Mutating a helical minibinder against a MoaD/ThiS family protein

The target was a MoaD/ThiS family protein from a Candidatus Bathyarchaeota archaeon: MRVKVRMLGVLKKILGKDELFFDLDVSGELRLRNIIERILAEDVSLKDILLDPDLKDPRPNTIVLINGKEIGLLGGLDAIVRDGDEIILIPVVHGG

The starting design was a 64-residue minibinder with two helices: PSPAERERARMRRLHNVVIPHLERAIRRLEAFLAESGGKDRDAIEGRAIVKRVLAESKREEAGL

In silico complex, binder last:
């Protein structure tokens, strides 16, 4: 399974990259929470920007889109991620 | 749950959760651009993307 994650704003600045590609040894589907865990494995300093520490949810700090759709209609952190999906992370709480 | 119940639940989530969340995001990005001189490319692009998603969400809410 291959998933593209595009990051804007402060996430891009911290990570030093605007895109991540995850080539995962999974022959089915994962949940968005699993992808977020892998993003944080790239740089744990993203945690407080990307997730509310109590709710473990990217909201309210970040808009998360899967293939152009906001995750609130897709099950939130339980949204299913499939091979070829593009995830866009748009932080909205600060710029720098 | 029936298909009608699922659709009604989806519309409620669209109206009560998704659309307000997108609208707040746009206001925050606009405030950031106003404070930072309006030239941050990522914020400009982020706002454009979120506005497009909001427009799609509002059309869906209206049944168009």
């Amino acid at each position: 399974m291959r998933v593209k994650v595009r990051m804007l704003g402060v996430l891009k600045k911290i990570l030093g990259k605007d895109e991540l590609f995850f080539d995962l040894d999974v022959s089915g589907e994962l949940r968005l929470r699993n992808i977020i865990e892998r993003i944080l494995a790239e740089d744990v300093s993203l945690k407080d920007i990307l997730l509310d520490p109590d709710l473990k949810d990217p909201r309210p700090n970040t808009i998360v889109l899967i293939n152009g759709k906001e995750i609130g209609l897709l099950g939130g952190l339980d949204a299913i991620v499939r091979d070829g999906d593009e995830i866009i992370l748009i932080p909205v709480v600060h710029g720098g | 749950p029936s298909p009608a119940e699922r659709e009604r639940a989806r519309m409620r989530r669209l109206h009560n959760v998704v659309i307000p969340h997108l609208e707040r995001a746009i206001r925050r990005l606009e405030a950031f651009l106003a404070e930072s001189g309006g030239k941050d490319r990522d914020a400009i692009e982020g706002r454009a993307i979120v506005k497009r998603v909001l427009a799609e969400s509002k059309r869906e809410e209206a049944g168009l």

Every structure and binding outcome here came from computation, not from experiment.

The site centred on a nonpolar surface formed by target strand residues I63, L65 and I90, with V92 in the adjoining loop. Around it lay the target's helical G72 and L73 and charged side chains such as R6, K12, R59 and E70. The binder's first helix ran from target L73, past I63, to V92 and G95. Its second helix set I49, V50 and V53 against the target's strands, while binder D42 and E45 formed salt bridges with target K12 and R6, respectively. Each variant was made from, and compared with, the best design so far, called the incumbent.

In the variant with I19L and F32M, predicted recognition of the target was about equal to that of the starting design. Binder position 19 had no steady target contact with either side chain. Further along the first helix, F32 had rested on target G95, whereas the flexible methionine lay against target V92 and H94, and binder E35 gained a hydrogen bond to that histidine. The rearrangement brought no net benefit, and neither mutation was kept.

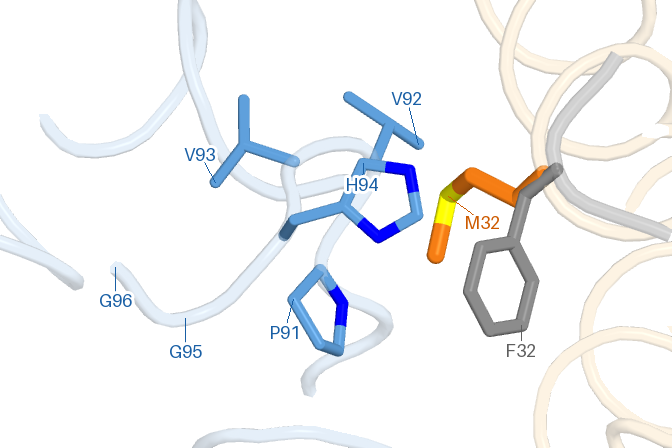
F32M near target V92, H94 and G95, with the old side chain in gray, the new one in orange and target residues in blue. Dashes in these pictures mark polar contacts in a single prediction; the text follows the consensus of the predictions, so the two can differ.

For the binder carrying P1M and R28K, the modelled association was on par with the incumbent's. Neither residue at the binder's N terminus engaged the target. In the first helix, R28 had touched target V92 and hydrogen bonded to the backbone of target P60. Lysine kept the V92 contact but lost the bond, which suggested that the bond was dispensable when a long, positive side chain remained. The incumbent stayed.

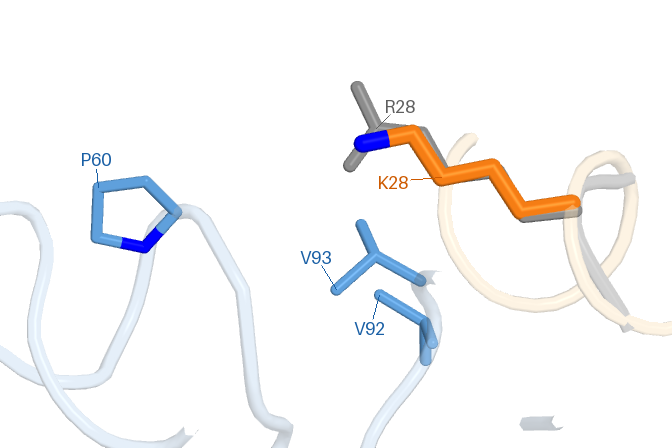
R28K beside target P60, V92 and V93.

After A25Y, the binder was predicted to hold the target far more loosely than the incumbent did. The small A25 of the first helix had sat directly against target I63. Tyrosine also reached target I90, P91 and V92 and hydrogen bonded to the P91 backbone, but earlier in the helix binder R13, H21 and L22 lost their respective contacts with target L73, R59 and E70. The ring probably wedged the helix out of its seat, a reminder that one residue can gain contacts at its neighbours' expense. It was discarded.

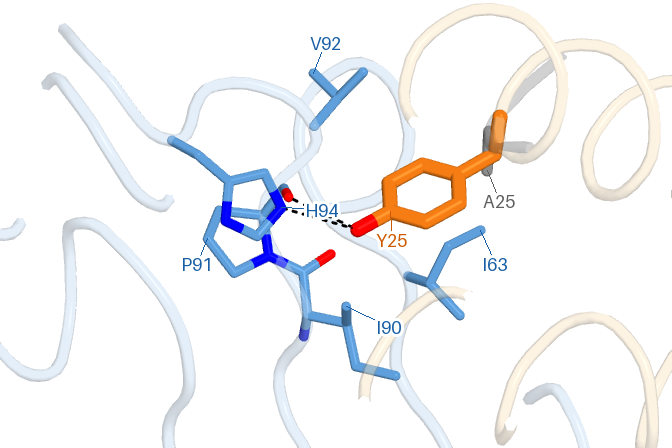
A25Y with target I63, I90, P91 and V92.

With A25R and R28P on the binder, predicted binding was down relative to the incumbent. R25 touched target I63 and V92 and took over the hydrogen bond to the target P60 backbone, while binder P28 only grazed V92. Binder H21 came away from target I63, and binder F32 from target G95. Crowding at position 25 was again plausible, but proline also disrupts helical hydrogen bonding, so either mutation could have been responsible. Both were dropped.

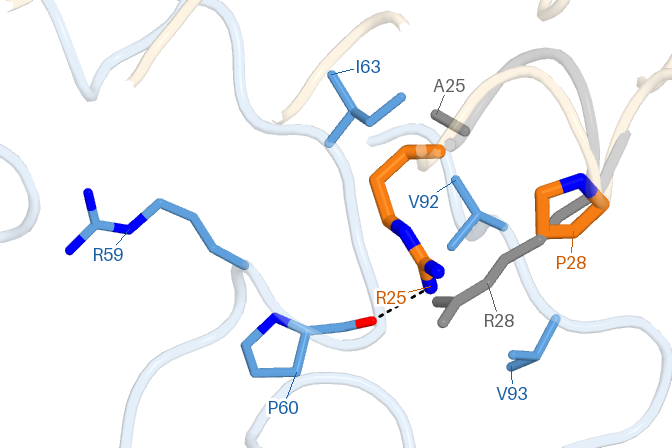
A25R and R28P with target R59, P60, I63 and V92.

The computed consequence of L22K and R28N for complex formation was a large loss. L22, in the first helix, had packed against target I63 and E70. Lysine still touched I63 and formed a salt bridge with E70, while binder N28 hydrogen bonded to the target V92 backbone and met V93 and H94. The whole binder shifted, and its R13 and L14 left target L73. A charge beside the nonpolar target I63 may have been costly, though the rejected pair did not isolate that effect.

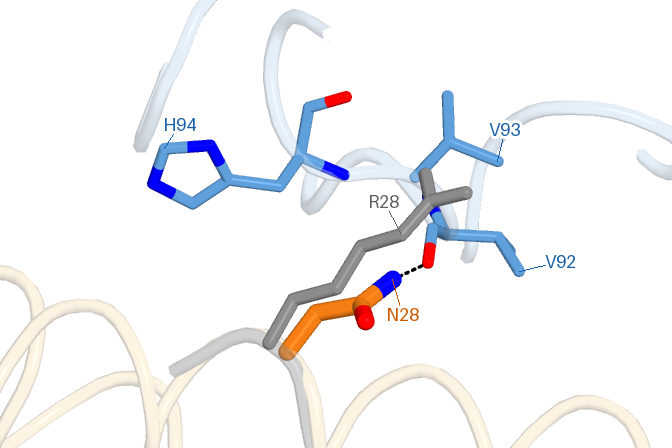
R28N near target V92, V93 and H94, with the old binder laid onto the new pose.

Under I49Y and E56D, both in the second helix, predicted affinity went down. I49 had rested on target I90, and tyrosine spread onto target L8, L65 and I88 as well. Shortening binder E56 removed a marginal contact with target G68. Meanwhile, binder D42 lost its contact with target L8 and its hydrogen bond to the target G9 backbone. The larger ring may have displaced that end of the helix, although E56D could have contributed. Neither was retained.

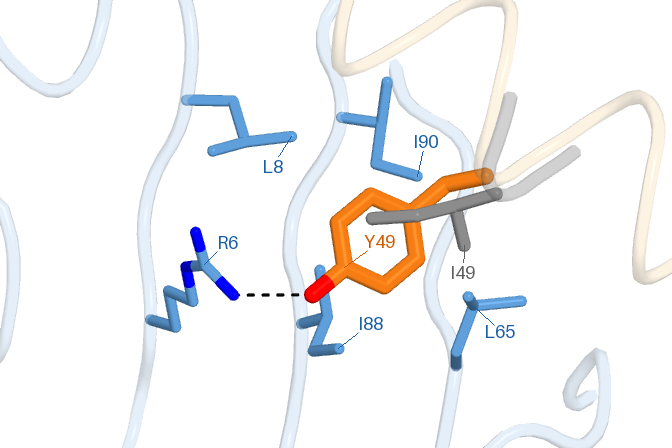
I49Y among target L8, L65, I88 and I90.

In the L22E and V53N variant, modelled recognition was far poorer than in the incumbent. Glutamate gave up the leucine's packing on target I63 and E70 and merely brushed K69 and L73. In the second helix, asparagine traded the valine's contact with target L65 for a hydrogen bond to the target G68 backbone, and the binder moved on the surface. Lost nonpolar packing and repulsion from target E70 were both reasonable explanations. The starting design remained the incumbent.

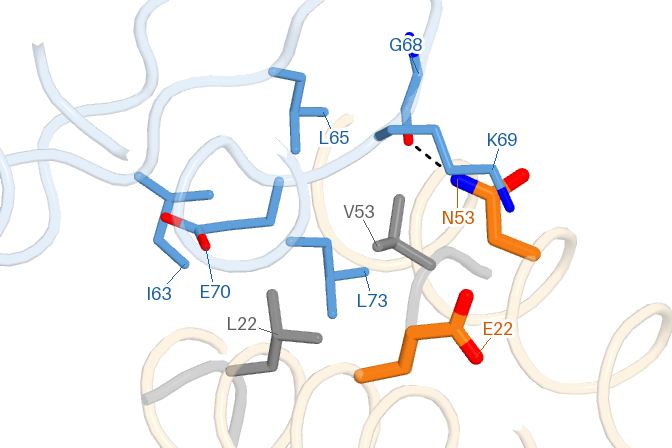
V53N and L22E with target I63, L65, G68, K69, E70 and L73.

For the binder carrying L14A and V17E, association was predicted to be favored over the incumbent's. Both positions lay in the first helix. Alanine kept the leucine's contact with target L73, and glutamate came just within reach of target R59, where valine had made no steady contact. Binder H15 now met target L73 as binder R13 left it, binder H21 reached target E70, and binder E60 formed a salt bridge with target K69. A smaller side chain may have let the helix settle, and an acid may have suited the nearby arginine, but neither was tried alone. The double mutant became the incumbent.

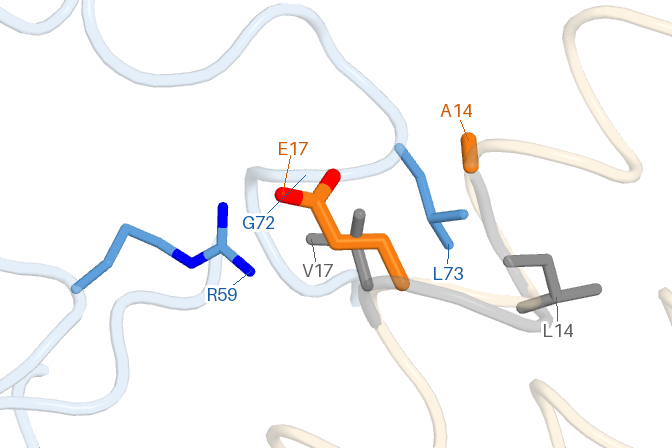
L14A and V17E with target R59, G72 and L73.

After H15Y, the binder was expected to hold the target more tightly than this new incumbent did. Both histidine and tyrosine lay against target L73, so a change of partners did not explain the gain. The larger aromatic ring probably covered the leucine better. H15Y was carried forward with L14A and V17E. In the model of this incumbent, binder E17 formed a salt bridge with target R59 while also lying near the like charge of target E70.

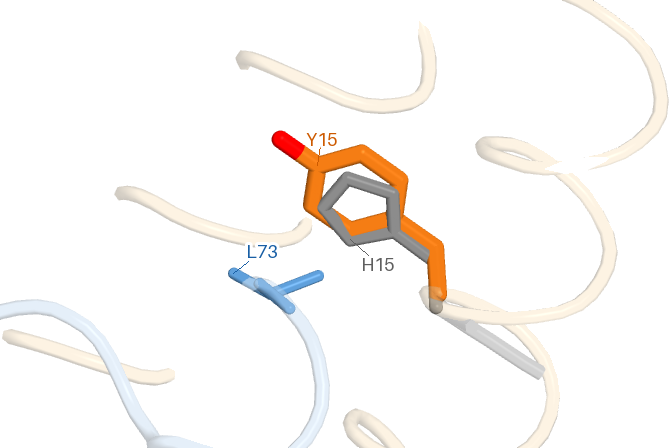
H15Y beside target L73.

With L22K and F32L, computed binding fell below the incumbent's. Binder K22 again paired with target E70, but this time lost the leucine's contact with target I63, and the salt bridge from binder E17 to target R59 disappeared. Binder L32 touched target H94 in place of G95. Lysine at position 22 had now appeared in two unfavorable pairs, hinting that its salt bridge was a poor substitute for nonpolar packing. The pair was set aside.

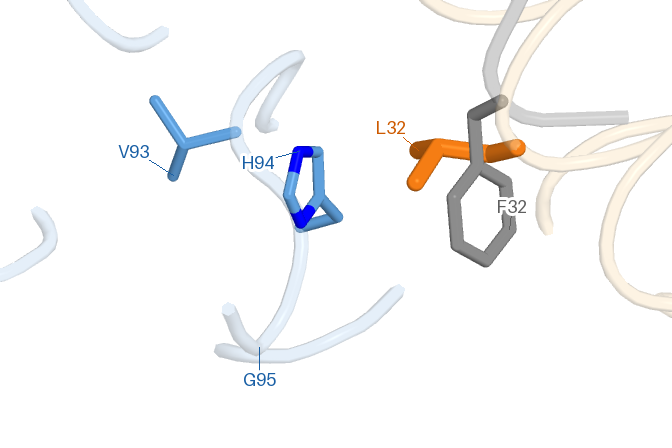
F32L near target V93, H94 and G95.

For H21D, the predicted effect on complex formation was a loss. From the first helix, H21 had spanned target R59, I63 and E70, whereas the shorter aspartate scarcely reached I63. Binder E17 lost its salt bridge, and binder V50 lost contact with target I63. Aspartate probably filled the space poorly while adding negative charge near target E70, so histidine stayed.

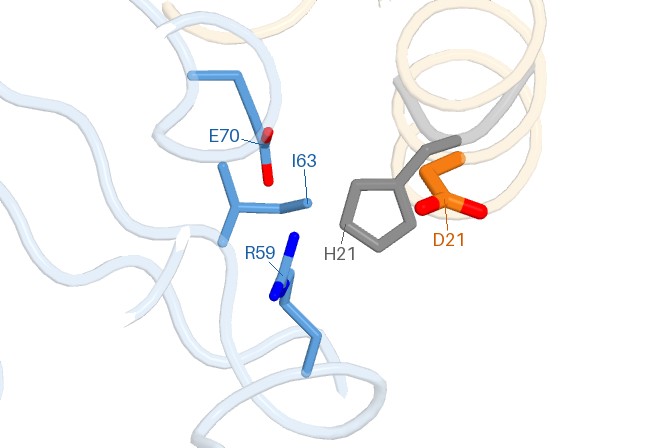
H21D with target R59, I63 and E70.

Under P3A and F32M, modelled affinity held steady. Position 3, at the start of the binder's first helix, made no lasting target contact before or after. Methionine again exchanged target G95 for V92 and H94, here touching V93 too, and binder R28 and E35 gained hydrogen bonds to the target's V92 backbone and H94, respectively. These additions gave no evident advantage, and the incumbent was unchanged.

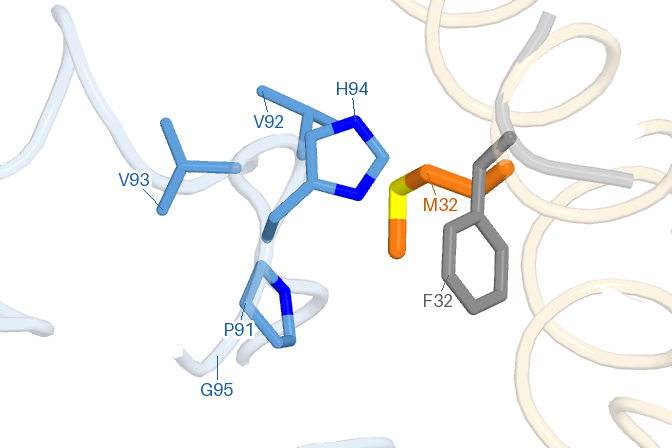
F32M, from the variant with P3A, beside target V92, V93, H94 and G95.

In the A9E and F32M variant, predicted recognition roughly matched the incumbent's. Neither alanine nor glutamate at binder position 9 engaged the target, and methionine once more moved from target G95 to V92 and H94. An added charge away from the interface seemed to matter little. Neither mutation was adopted.

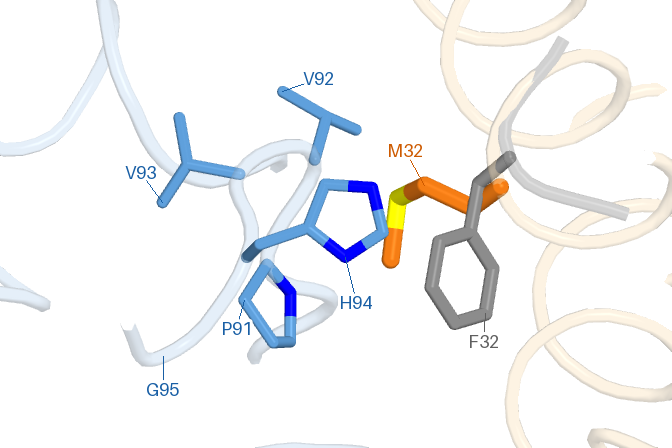
F32M, from the variant with A9E, beside target V92, H94 and G95.

For the binder carrying F32M alone, computed association was on par with the incumbent's. The same switch from target G95 to V92 and H94 occurred, with binder L29 reaching target I90 and binder E35 bonding to target H94. Isolating the mutation indicated that it was neutral in itself, making it unlikely that its earlier partners had masked a benefit. Phenylalanine stayed.

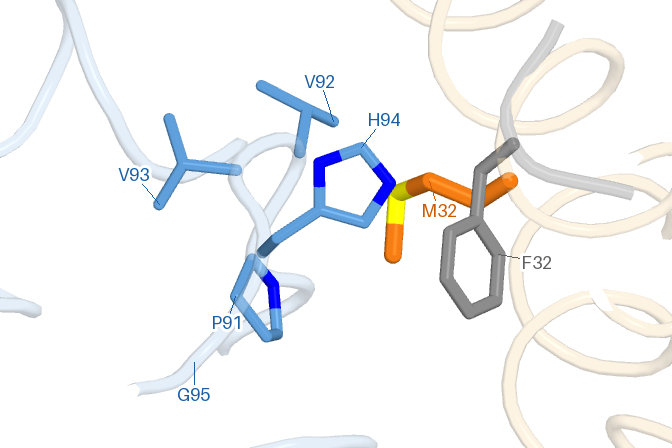
F32M alongside target residues P91 to G95.

After F32I, the binder was predicted to hold on about as tightly as the incumbent. The branched side chain left target G95 for V92, V93 and H94, and binder R28, L29 and E35 gained contacts already seen with methionine. This end of the first helix apparently accepted several nonpolar shapes without preferring any, and the mutation was not kept.

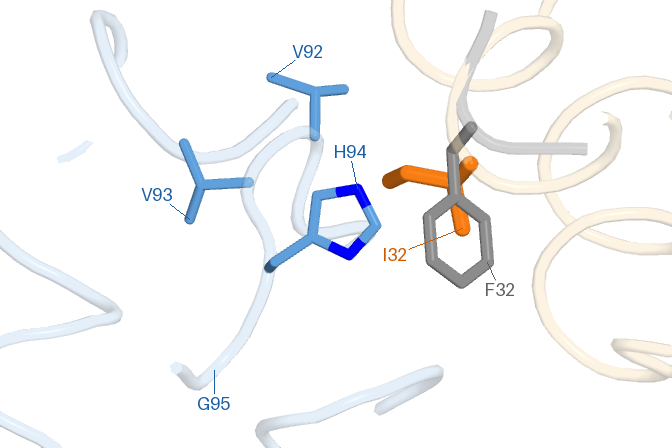
F32I with target V92, V93, H94 and G95.

With L22Y on the binder, predicted binding dropped far below the incumbent's. Tyrosine kept the contact with target E70 but lost target I63. Binder H21 also parted from target E70, and binder E17 lost its salt bridge to target R59. Taken with the lysine and glutamate variants, this single mutation suggested that the position needed both the moderate size and the nonpolar character of leucine, which was retained.

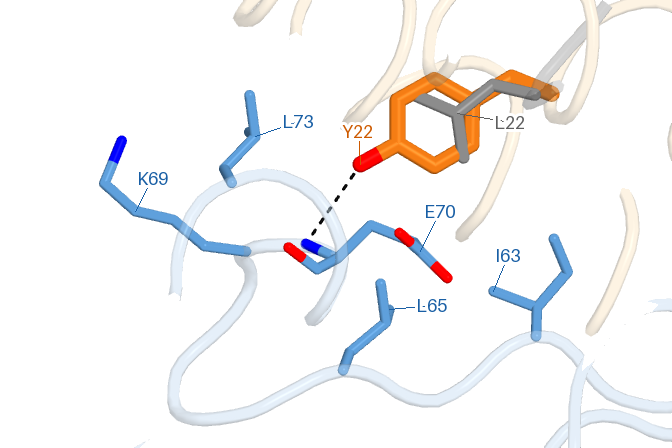
L22Y among target I63, L65, K69, E70 and L73.

The modelled consequence of Y15E for complex formation was a large loss. Glutamate still touched target L73, but the salt bridges from binder E17 to target R59 and from binder E60 to target K69 were gone. A charged carboxylate was probably a poor cover for leucine, which fitted the order of preference at this position: tyrosine, then histidine, then glutamate. The mutation was rejected.

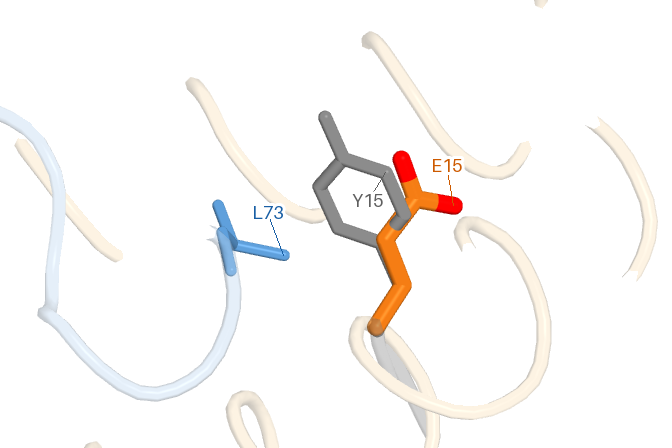
Y15E beside target L73.

The best design overall carried L14A, V17E and H15Y, had a confidently modelled interface, and was predicted to bind far better than the start: PSPAERERARMRRAYNEVIPHLERAIRRLEAFLAESGGKDRDAIEGRAIVKRVLAESKREEAGL

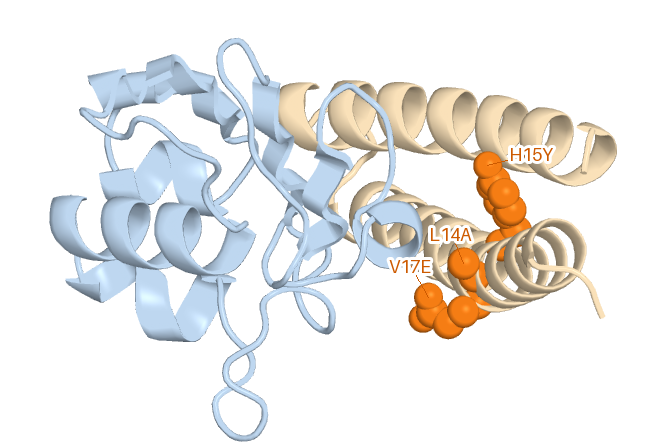
The whole final complex, with the target in pale blue, the binder in pale orange and the side chains that differ from the start as orange spheres.

The predictions favored a close fit over target I63, supplied by histidine at binder position 21, leucine at 22 and a small alanine at 25. They favored an aromatic tyrosine at binder position 15 against target L73 and, as a pair, a small residue at 14 with an acid at 17 near target R59. On the second helix, the best design kept aliphatic I49, V50 and V53 on the target's strands, although the evidence for 49 and 53 came from paired mutations and 50 was never varied. Around that core, binder D40, D42, E45 and E60, also never varied, met target K13, K12, R6 and K69, respectively. Binder position 32 tolerated several nonpolar side chains, and 28 tolerated lysine.

The changes to avoid, by these predictions, were bulk at binder position 25, tyrosine or a charge at 22, and an acid at 15 or 21. Proline or asparagine at 28, tyrosine at 49 and asparagine at 53 were suspect from paired mutations only. Overall, the models favored well-fitted nonpolar packing with complementary charges around it, and gave no reward for new hydrogen bonds or salt bridges that came at the expense of that fit.